Researcher: The target is a fumarate lyase N-terminal domain-containing protein from Eurotiales.
Target sequence: MYISAFDSRMFRNLFGTEEIRRIFTDEAYAQYLVHTEAALARAESMVGVIPRDAGAAITAALDTVKLDFERLSQETEIVGYPVLPLVMQLVQHTPEAMGKYIHWGATTQDIMDVASMLKMKEGLKLVERELDTLIEILTSLSEKHRDTLVGHLQT
Starting binder sequence: GLEDALEVALEQFGDLIGEDFEEAMEEVLEFFKEELEDGDGDDESKIEEKFSKKFLKKDPKYLLAFRIFLLFLRVLRAASSS

Predicted complex (target, then binder):
Amino acid sequence: MYISAFDSRMFRNLFGTEEIRRIFTDEAYAQYLVHTEAALARAESMVGVIPRDAGAAITAALDTVKLDFERLSQETEIVGYPVLPLVMQLVQHTPEAMGKYIHWGATTQDIMDVASMLKMKEGLKLVERELDTLIEILTSLSEKHRDTLVGHLQT
Amino acid sequence: GLEDALEVALEQFGDLIGEDFEEAMEEVLEFFKEELEDGDGDDESKIEEKFSKKFLKKDPKYLLAFRIFLLFLRVLRAASSS
């Protein structure tokens, strides 16, 4: 009845499936949105459209943010998009002098587009890794079959 | 100038993208440099159409790079508008 002892290979496949599933969670998507906002602020500081120290300050502050997903869900239902409710939590977490520069000059669609592509990139990297592993296993099995067949024919 | 600003986008978004995407980022950066040299007549729909034709059936890393540069181009235009 307990299958964990029989499914070390099933665990490998199940863990691979769970890793892919984790990339597509709301938590992961929100993290990509946060990272995109931080990178935007850094780039804006470097080109001088927001204060020079704002990008680094925002990046440091956002490293410790813990999002309230229940509040995000409720506010997304009202607004229709998750980015503005998310940005509100980021601003509230960041010292006021710097938090007002979060999301400066961007639209919600811009941030969502980048985050969605980041999510897809990570998903494809995992699929490629799983395919590489599968190819190695199939190649090894083919070599075993060939060696067995060749040995049989030689006798 | 604007080319230097796009280079900043390459640098600051680089950690988010990863080294595996560096070639795609450079190719898309060159695409944007060429489009900006062609003048004021292009809009985002035309830029997106030209991108799709040039990078048709390219893997998603080119689309990620395109979205990053398009985002930053919009920010720079917003900063220069009055």

Modeller: Every verdict here, like every contact, is a structure prediction model's reading of the interface; none is a laboratory measurement.

Researcher: Would V8M + F13T + L16V be a predicted gain or loss for binding to the target? All three residues sit on the binder's first helix. Val8 touches the target's Ala43, Met46 and Val47; Phe13 touches Ala39 and Leu40; Leu16 touches His35 and Leu118, and its backbone hydrogen-bonds to Lys121.

Modeller: A loss, and a large one by prediction. The starting design stays the current lead. The model no longer places the mutant confidently, so there are no new contacts to read. F13T swaps a large aromatic for a small polar side chain, which plausibly hurts on a greasy surface, but the three substitutions can't be separated.

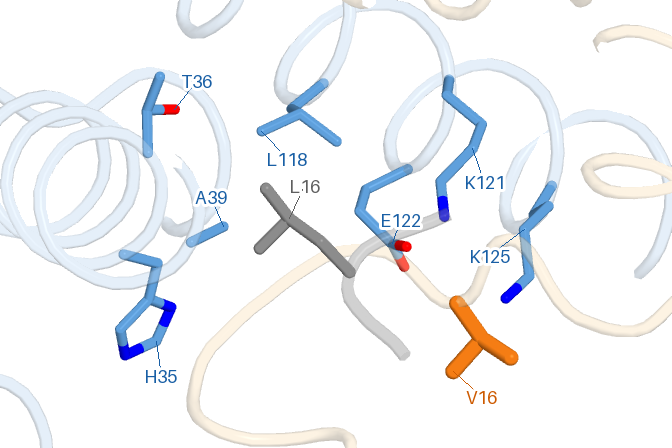
Close-up of L16V laid onto the earlier design's pose, with the old side chain gray, the new one orange and target residues including His35, Leu118 and Lys121 blue. Dashes in these pictures mark polar contacts in a single prediction; a bond that most other predictions lack is treated as absent in the text.

Researcher: I'd be much obliged if you could tell me whether L71I improves the predicted affinity of this binder for the target. Leu71 is on the fourth helix, against the target's Ala106 and Asp110.

Modeller: No, predicted affinity drops, and the substitution is not kept. Ile71 still meets Asp110 but loses Ala106, and the binder's Leu64 lets go of the target's Leu118. Both side chains are equally greasy, so the likely culprit is the change of shape.

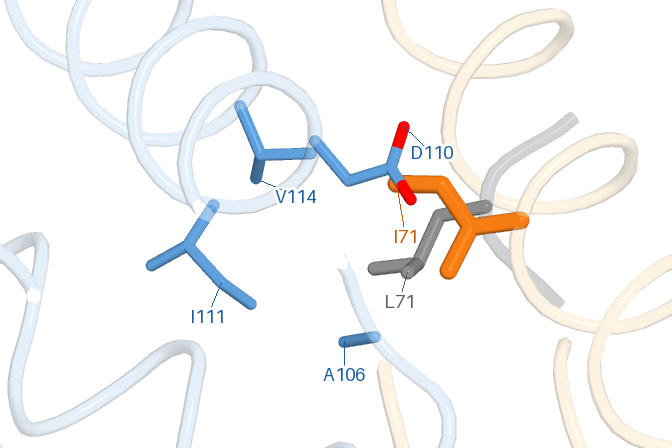
Close-up of L71I beside the target's Ala106, Asp110, Ile111 and Val114.

Researcher: Is it true, as my colleague thinks, that the R67E mutant is predicted to bind the target more poorly than the current lead? Arg67, on the fourth helix, lies against the target's Asp113.

Modeller: No, predicted binding is comparable, so the lead keeps Arg67. Glu67 touches Asp113 and Val114. It also brings a negative charge close to the negative Asp113, which should be unfavorable; the contacts don't explain why no cost shows.

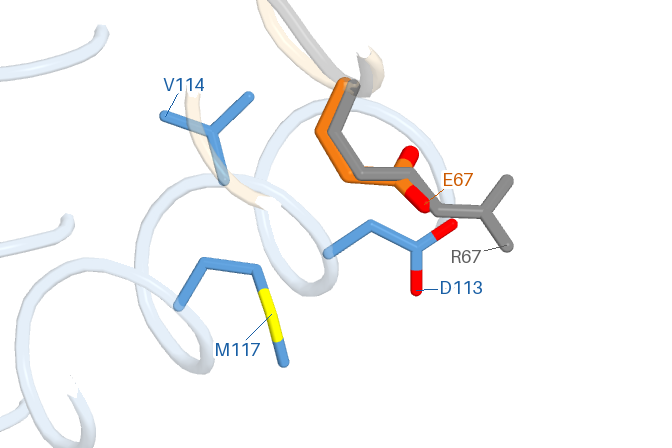
Close-up of R67E beside the target's Asp113, Val114 and Met117.

Researcher: Would F72H be a predicted gain or loss for binding? Phe72, on the fourth helix, covers the target's Ala43, Glu44 and Val47.

Modeller: A loss, predicted to be large, so Phe72 stays. The model has no trustworthy placement for His72. Histidine is smaller and more polar than phenylalanine, so it probably fills this largely nonpolar patch less well.

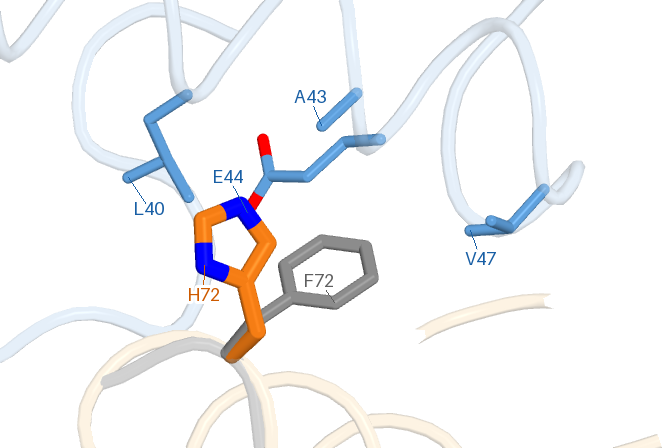
Close-up of F72H beside the target's Leu40, Ala43, Glu44 and Val47.

Researcher: Does R74K improve the predicted affinity for the target? Arg74, on the fourth helix, packs against the target's Asp110 and forms a salt bridge with it.

Modeller: Yes, predicted affinity improves, and R74K joins the current lead. Lys74 keeps both the packing and the salt bridge, as its positive charge allows. Nearby, the binder's Arg67 now reaches the target's Val114 and Leu71 reaches Ile111. Those extra contacts may account for the gain, since those at position 74 are unchanged.

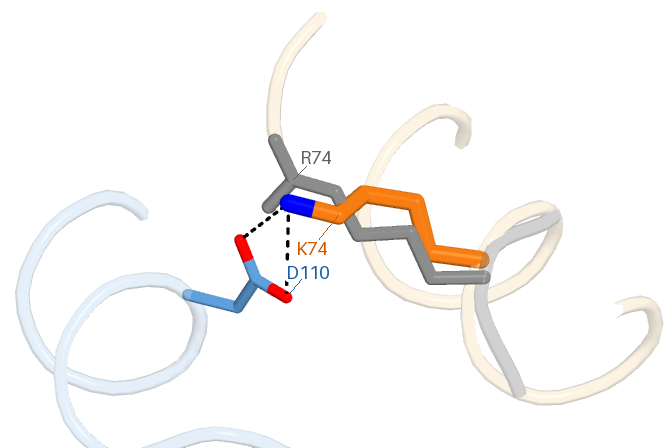
Close-up of R74K beside the target's Asp110.

Researcher: My colleague thinks the V75H mutant is predicted to bind more poorly than the current lead. Is that true? Val75, on the fourth helix, packs on the target's Glu44, Trp104 and Gly105.

Modeller: Yes, your colleague's view matches the prediction, and the drop is large. Val75 is retained. With His75 the model loses confidence in how the binder sits. A likely reason is that a bulkier, polar ring suits this spot less than a compact greasy side chain.

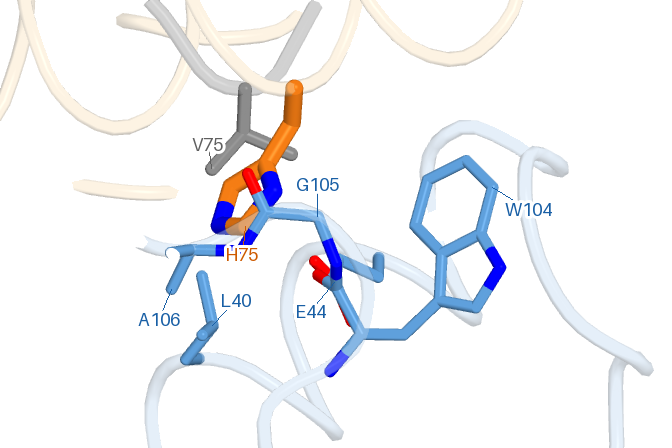
Close-up of V75H beside the target's Leu40, Glu44, Trp104, Gly105 and Ala106.

Researcher: Would A78Y be a gain or a loss in predicted binding? Ala78, also on the fourth helix, makes only marginal contact with the target's Gly105.

Modeller: A gain, by prediction, and A78Y is carried forward with R74K. Tyr78 packs on both Trp104 and Gly105. The larger aromatic side chain probably covers surface that alanine is too small to reach.

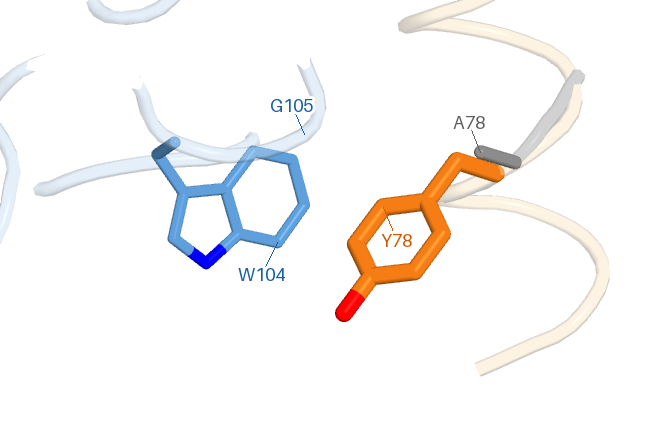
Close-up of A78Y beside the target's Trp104 and Gly105.

Researcher: I'd be grateful to know whether A5P + R67H + V75L improves predicted affinity. Ala5, on the first helix, grazes the target's Val47. In the current lead Arg67 packs on Asp113 and Val114, with a salt bridge to Asp113, and Val75 packs on Glu44, Trp104 and Gly105.

Modeller: No, predicted affinity drops sharply, and none of the three is adopted. The mutant has no reliable predicted pose. Proline tends to disrupt helices, so A5P is a plausible offender, but nothing here isolates it from the other two.

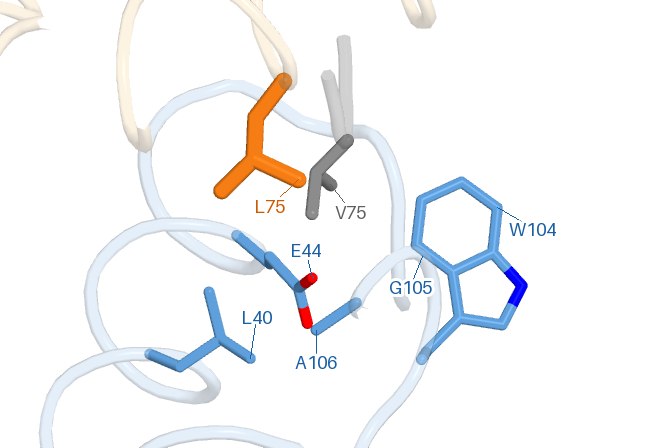
Close-up of V75L beside the target's Leu40, Glu44, Trp104, Gly105 and Ala106.

Researcher: Is my colleague right that L71R is predicted to bind the target more poorly than the current lead? Leu71 now touches the target's Asp110, Ile111 and Val114.

Modeller: Yes, and by a wide margin in the prediction, so Leu71 remains. No dependable pose comes back for Arg71. Asp110 might seem to invite a positive charge, but a long charged side chain is probably a poor replacement for a greasy one beside Ile111 and Val114.

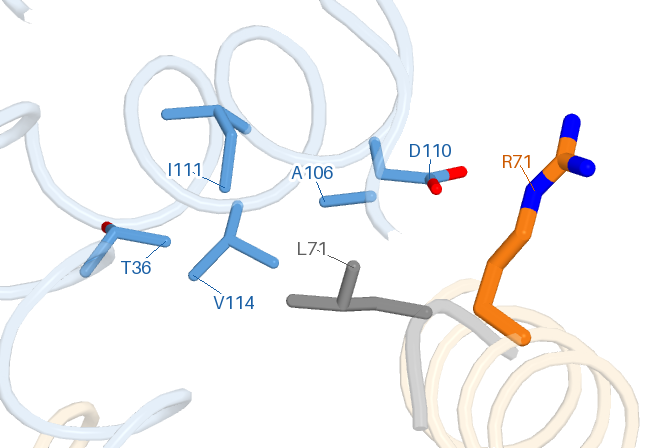
Close-up of L71R beside the target's Thr36, Ala106, Asp110, Ile111 and Val114.

Researcher: Would Q12V be a predicted gain or loss? Gln12, on the first helix, packs on the target's Arg42, Ala43 and Met46, and its backbone hydrogen-bonds to Arg42.

Modeller: Neither one; predicted binding is about level, and the lead keeps Gln12. Val12 packs on Ala39, Arg42 and Ala43, but the backbone hydrogen bond and the Met46 contact are gone, as is the binder's Leu63 contact with the target's Met117. The new greasy contact may roughly offset those losses.

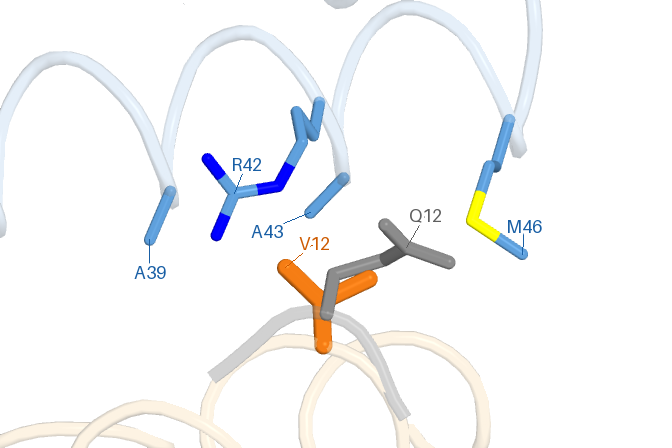
Close-up of Q12V beside the target's Ala39, Arg42, Ala43 and Met46.

Researcher: Could you tell me whether I68R improves predicted affinity for the target? Ile68, on the fourth helix, packs on the target's Val114.

Modeller: No, predicted affinity falls steeply, and Ile68 stays. The model can't settle on a pose for the mutant. Placing a charge where a nonpolar side chain meets valine is the probable problem.

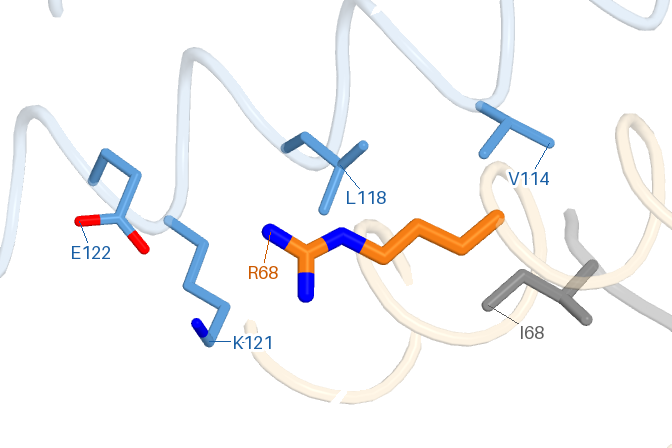
Close-up of I68R laid onto the earlier design's pose, beside the target's Val114, Leu118, Lys121 and Glu122.

Researcher: Is it true, as my colleague thinks, that I17V + E26D + L71M is predicted to bind more poorly than the current lead? Ile17, on the first helix, hydrogen-bonds to the target's Lys121 through its backbone; Glu26, on the second, has no steady target contact; Leu71 touches Asp110, Ile111 and Val114.

Modeller: No, it is predicted to bind more strongly, and all three substitutions enter the lead. Val17 keeps the backbone hydrogen bond, Asp26 still has no steady contact, and Met71 touches the same three residues as leucine did. The contacts therefore don't explain the gain, nor show which substitution supplies it.

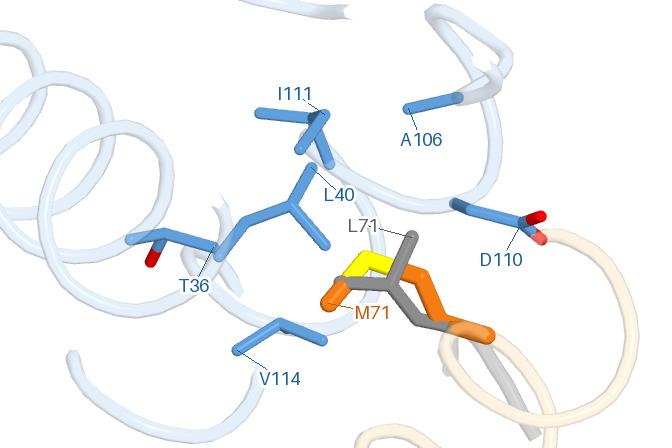
Close-up of L71M beside the target's Thr36, Leu40, Ala106, Asp110, Ile111 and Val114.

Researcher: Would V8A be a gain or a loss for predicted binding? Val8 packs on the target's Ala43, Met46 and Val47.

Modeller: A loss, by prediction, so Val8 stays. Ala8 only grazes Met46. The binder's Ala9 and Phe13 pick up Ala43 and Gln12 gains a hydrogen bond to Arg42, while Arg67 loses its packing on Asp113. Alanine is probably too small to fill the space valine occupies.

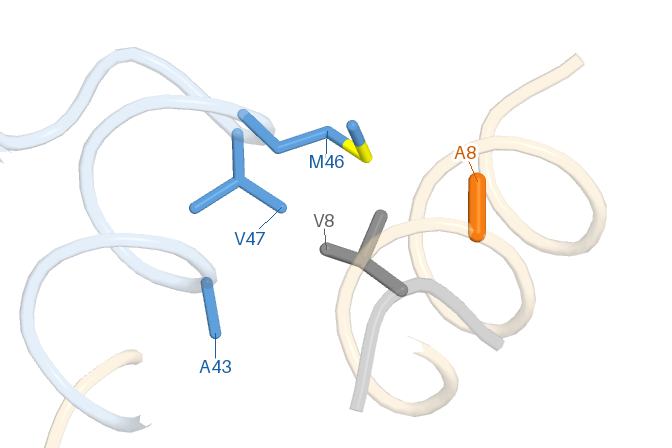
Close-up of V8A beside the target's Ala43, Met46 and Val47.

Researcher: Does A5F improve the predicted affinity? Ala5 has only slight contact with the target's Val47.

Modeller: No, predicted affinity drops a long way, and Ala5 is kept. Phe5 does pack on Ala43, Glu44 and Val47, but the binder's Phe72 loses Glu44 and Val47, and Phe13 exchanges Leu40 for Thr36. The bulky newcomer probably crowds Phe72 off surface it already covered.

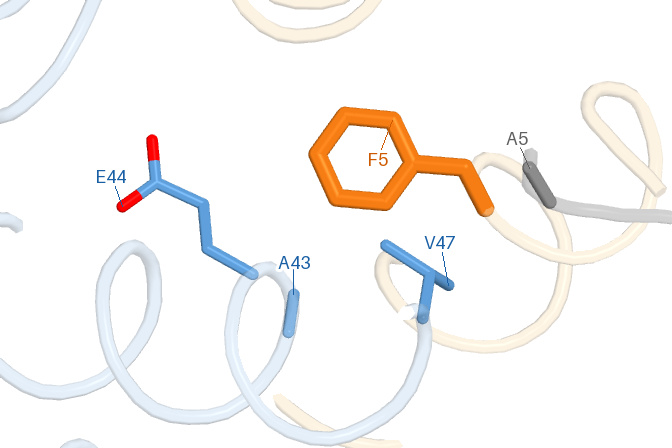
Close-up of A5F beside the target's Ala43, Glu44 and Val47.

Researcher: My colleague expects A5T + P60V + S80A to bind more poorly than the current lead. Do the predictions agree? Ala5 grazes the target's Val47, Pro60 at the fourth helix packs on Leu124, and Ser80 has no steady target contact.

Modeller: Yes, the mutant is predicted to be worse, and the lead is unchanged. Thr5 packs on Val47, and Val60 touches Met120, Lys121 and Leu124. Elsewhere, though, the binder's Val8 loses Ala43 and Val47, and Phe21 loses Lys121. Those losses may outweigh the gains, but no single substitution can be blamed.

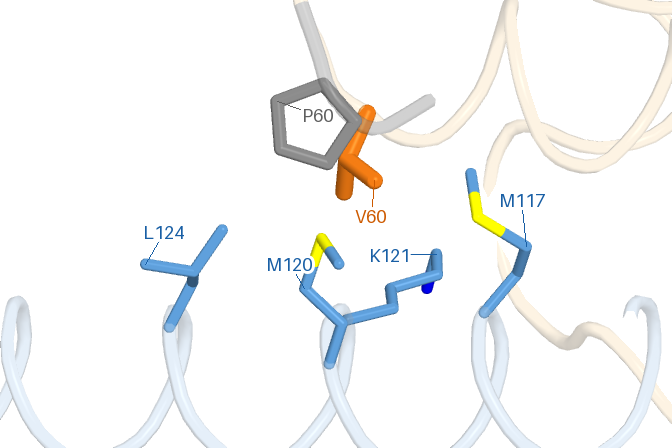
Close-up of P60V beside the target's Met117, Met120, Lys121 and Leu124.

Researcher: Would L64Y be a predicted gain or loss for binding? Leu64, on the fourth helix, packs on the target's Met117 and Leu118.

Modeller: A loss, by prediction, and Leu64 stays. Tyr64 keeps Met117 but not Leu118. The binder's Pro60 also loses Leu124, and Lys74 loses its packing on Asp110. Tyrosine's larger, more polar side chain probably fits less well among these greasy residues.

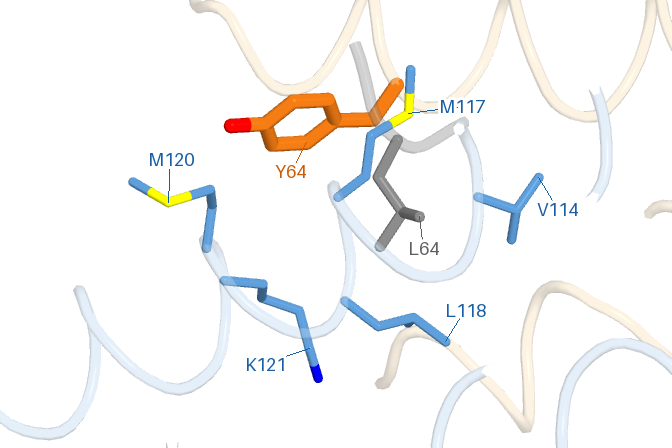
Close-up of L64Y beside the target's Val114, Met117, Leu118, Met120 and Lys121.

Researcher: Which design is the overall best, then?

Modeller: The one carrying R74K, A78Y, I17V, E26D and L71M, predicted to bind far better than the starting binder.
Final binder sequence: GLEDALEVALEQFGDLVGEDFEEAMDEVLEFFKEELEDGDGDDESKIEEKFSKKFLKKDPKYLLAFRIFLMFLKVLRYASSS

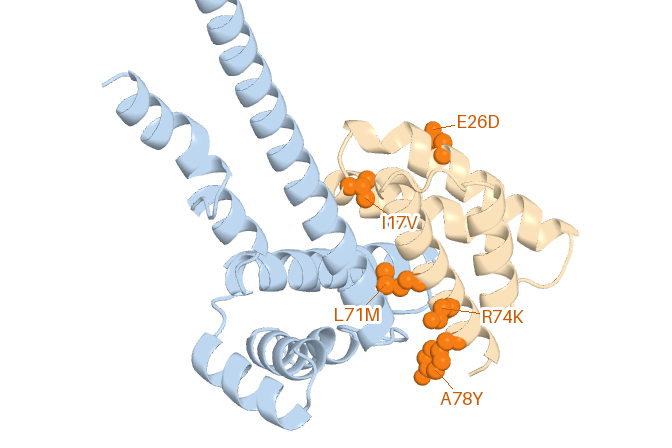
The whole final complex, target pale blue and binder pale orange, with the side chains that differ from the start shown as orange spheres.

Researcher: What does this target want from a binder?

Modeller: The predictions favor a mostly greasy face built from the first and fourth helices. On the first, Val8 should stay medium-sized and nonpolar, since alanine loses contact, and position 5 should stay small, since phenylalanine there comes at Phe72's expense. Gln12 tolerates valine. Phe13 and Leu16 also line the interface, but were only changed together with Val8, so their own needs are unsettled.

On the fourth helix, Leu64, Ile68 and Phe72 favor nonpolar side chains: tyrosine, arginine and histidine respectively are predicted to cost binding. Position 71 favors a flexible, unbranched greasy residue: leucine serves, methionine sits in the best design, isoleucine is worse and arginine far worse. Val75 should not become histidine; leucine was tried only in company.

Charge helps at the edge. A positive residue at 74 pairs with the target's Asp110, and lysine is preferred to arginine. Position 67, near Asp113, is more forgiving, as even glutamate comes out level. At 78, a large aromatic is favored over alanine against the target's Trp104 and Gly105.

So the things to avoid are charged or polar groups in the greasy center, and bulk where a neighbor already fills the space.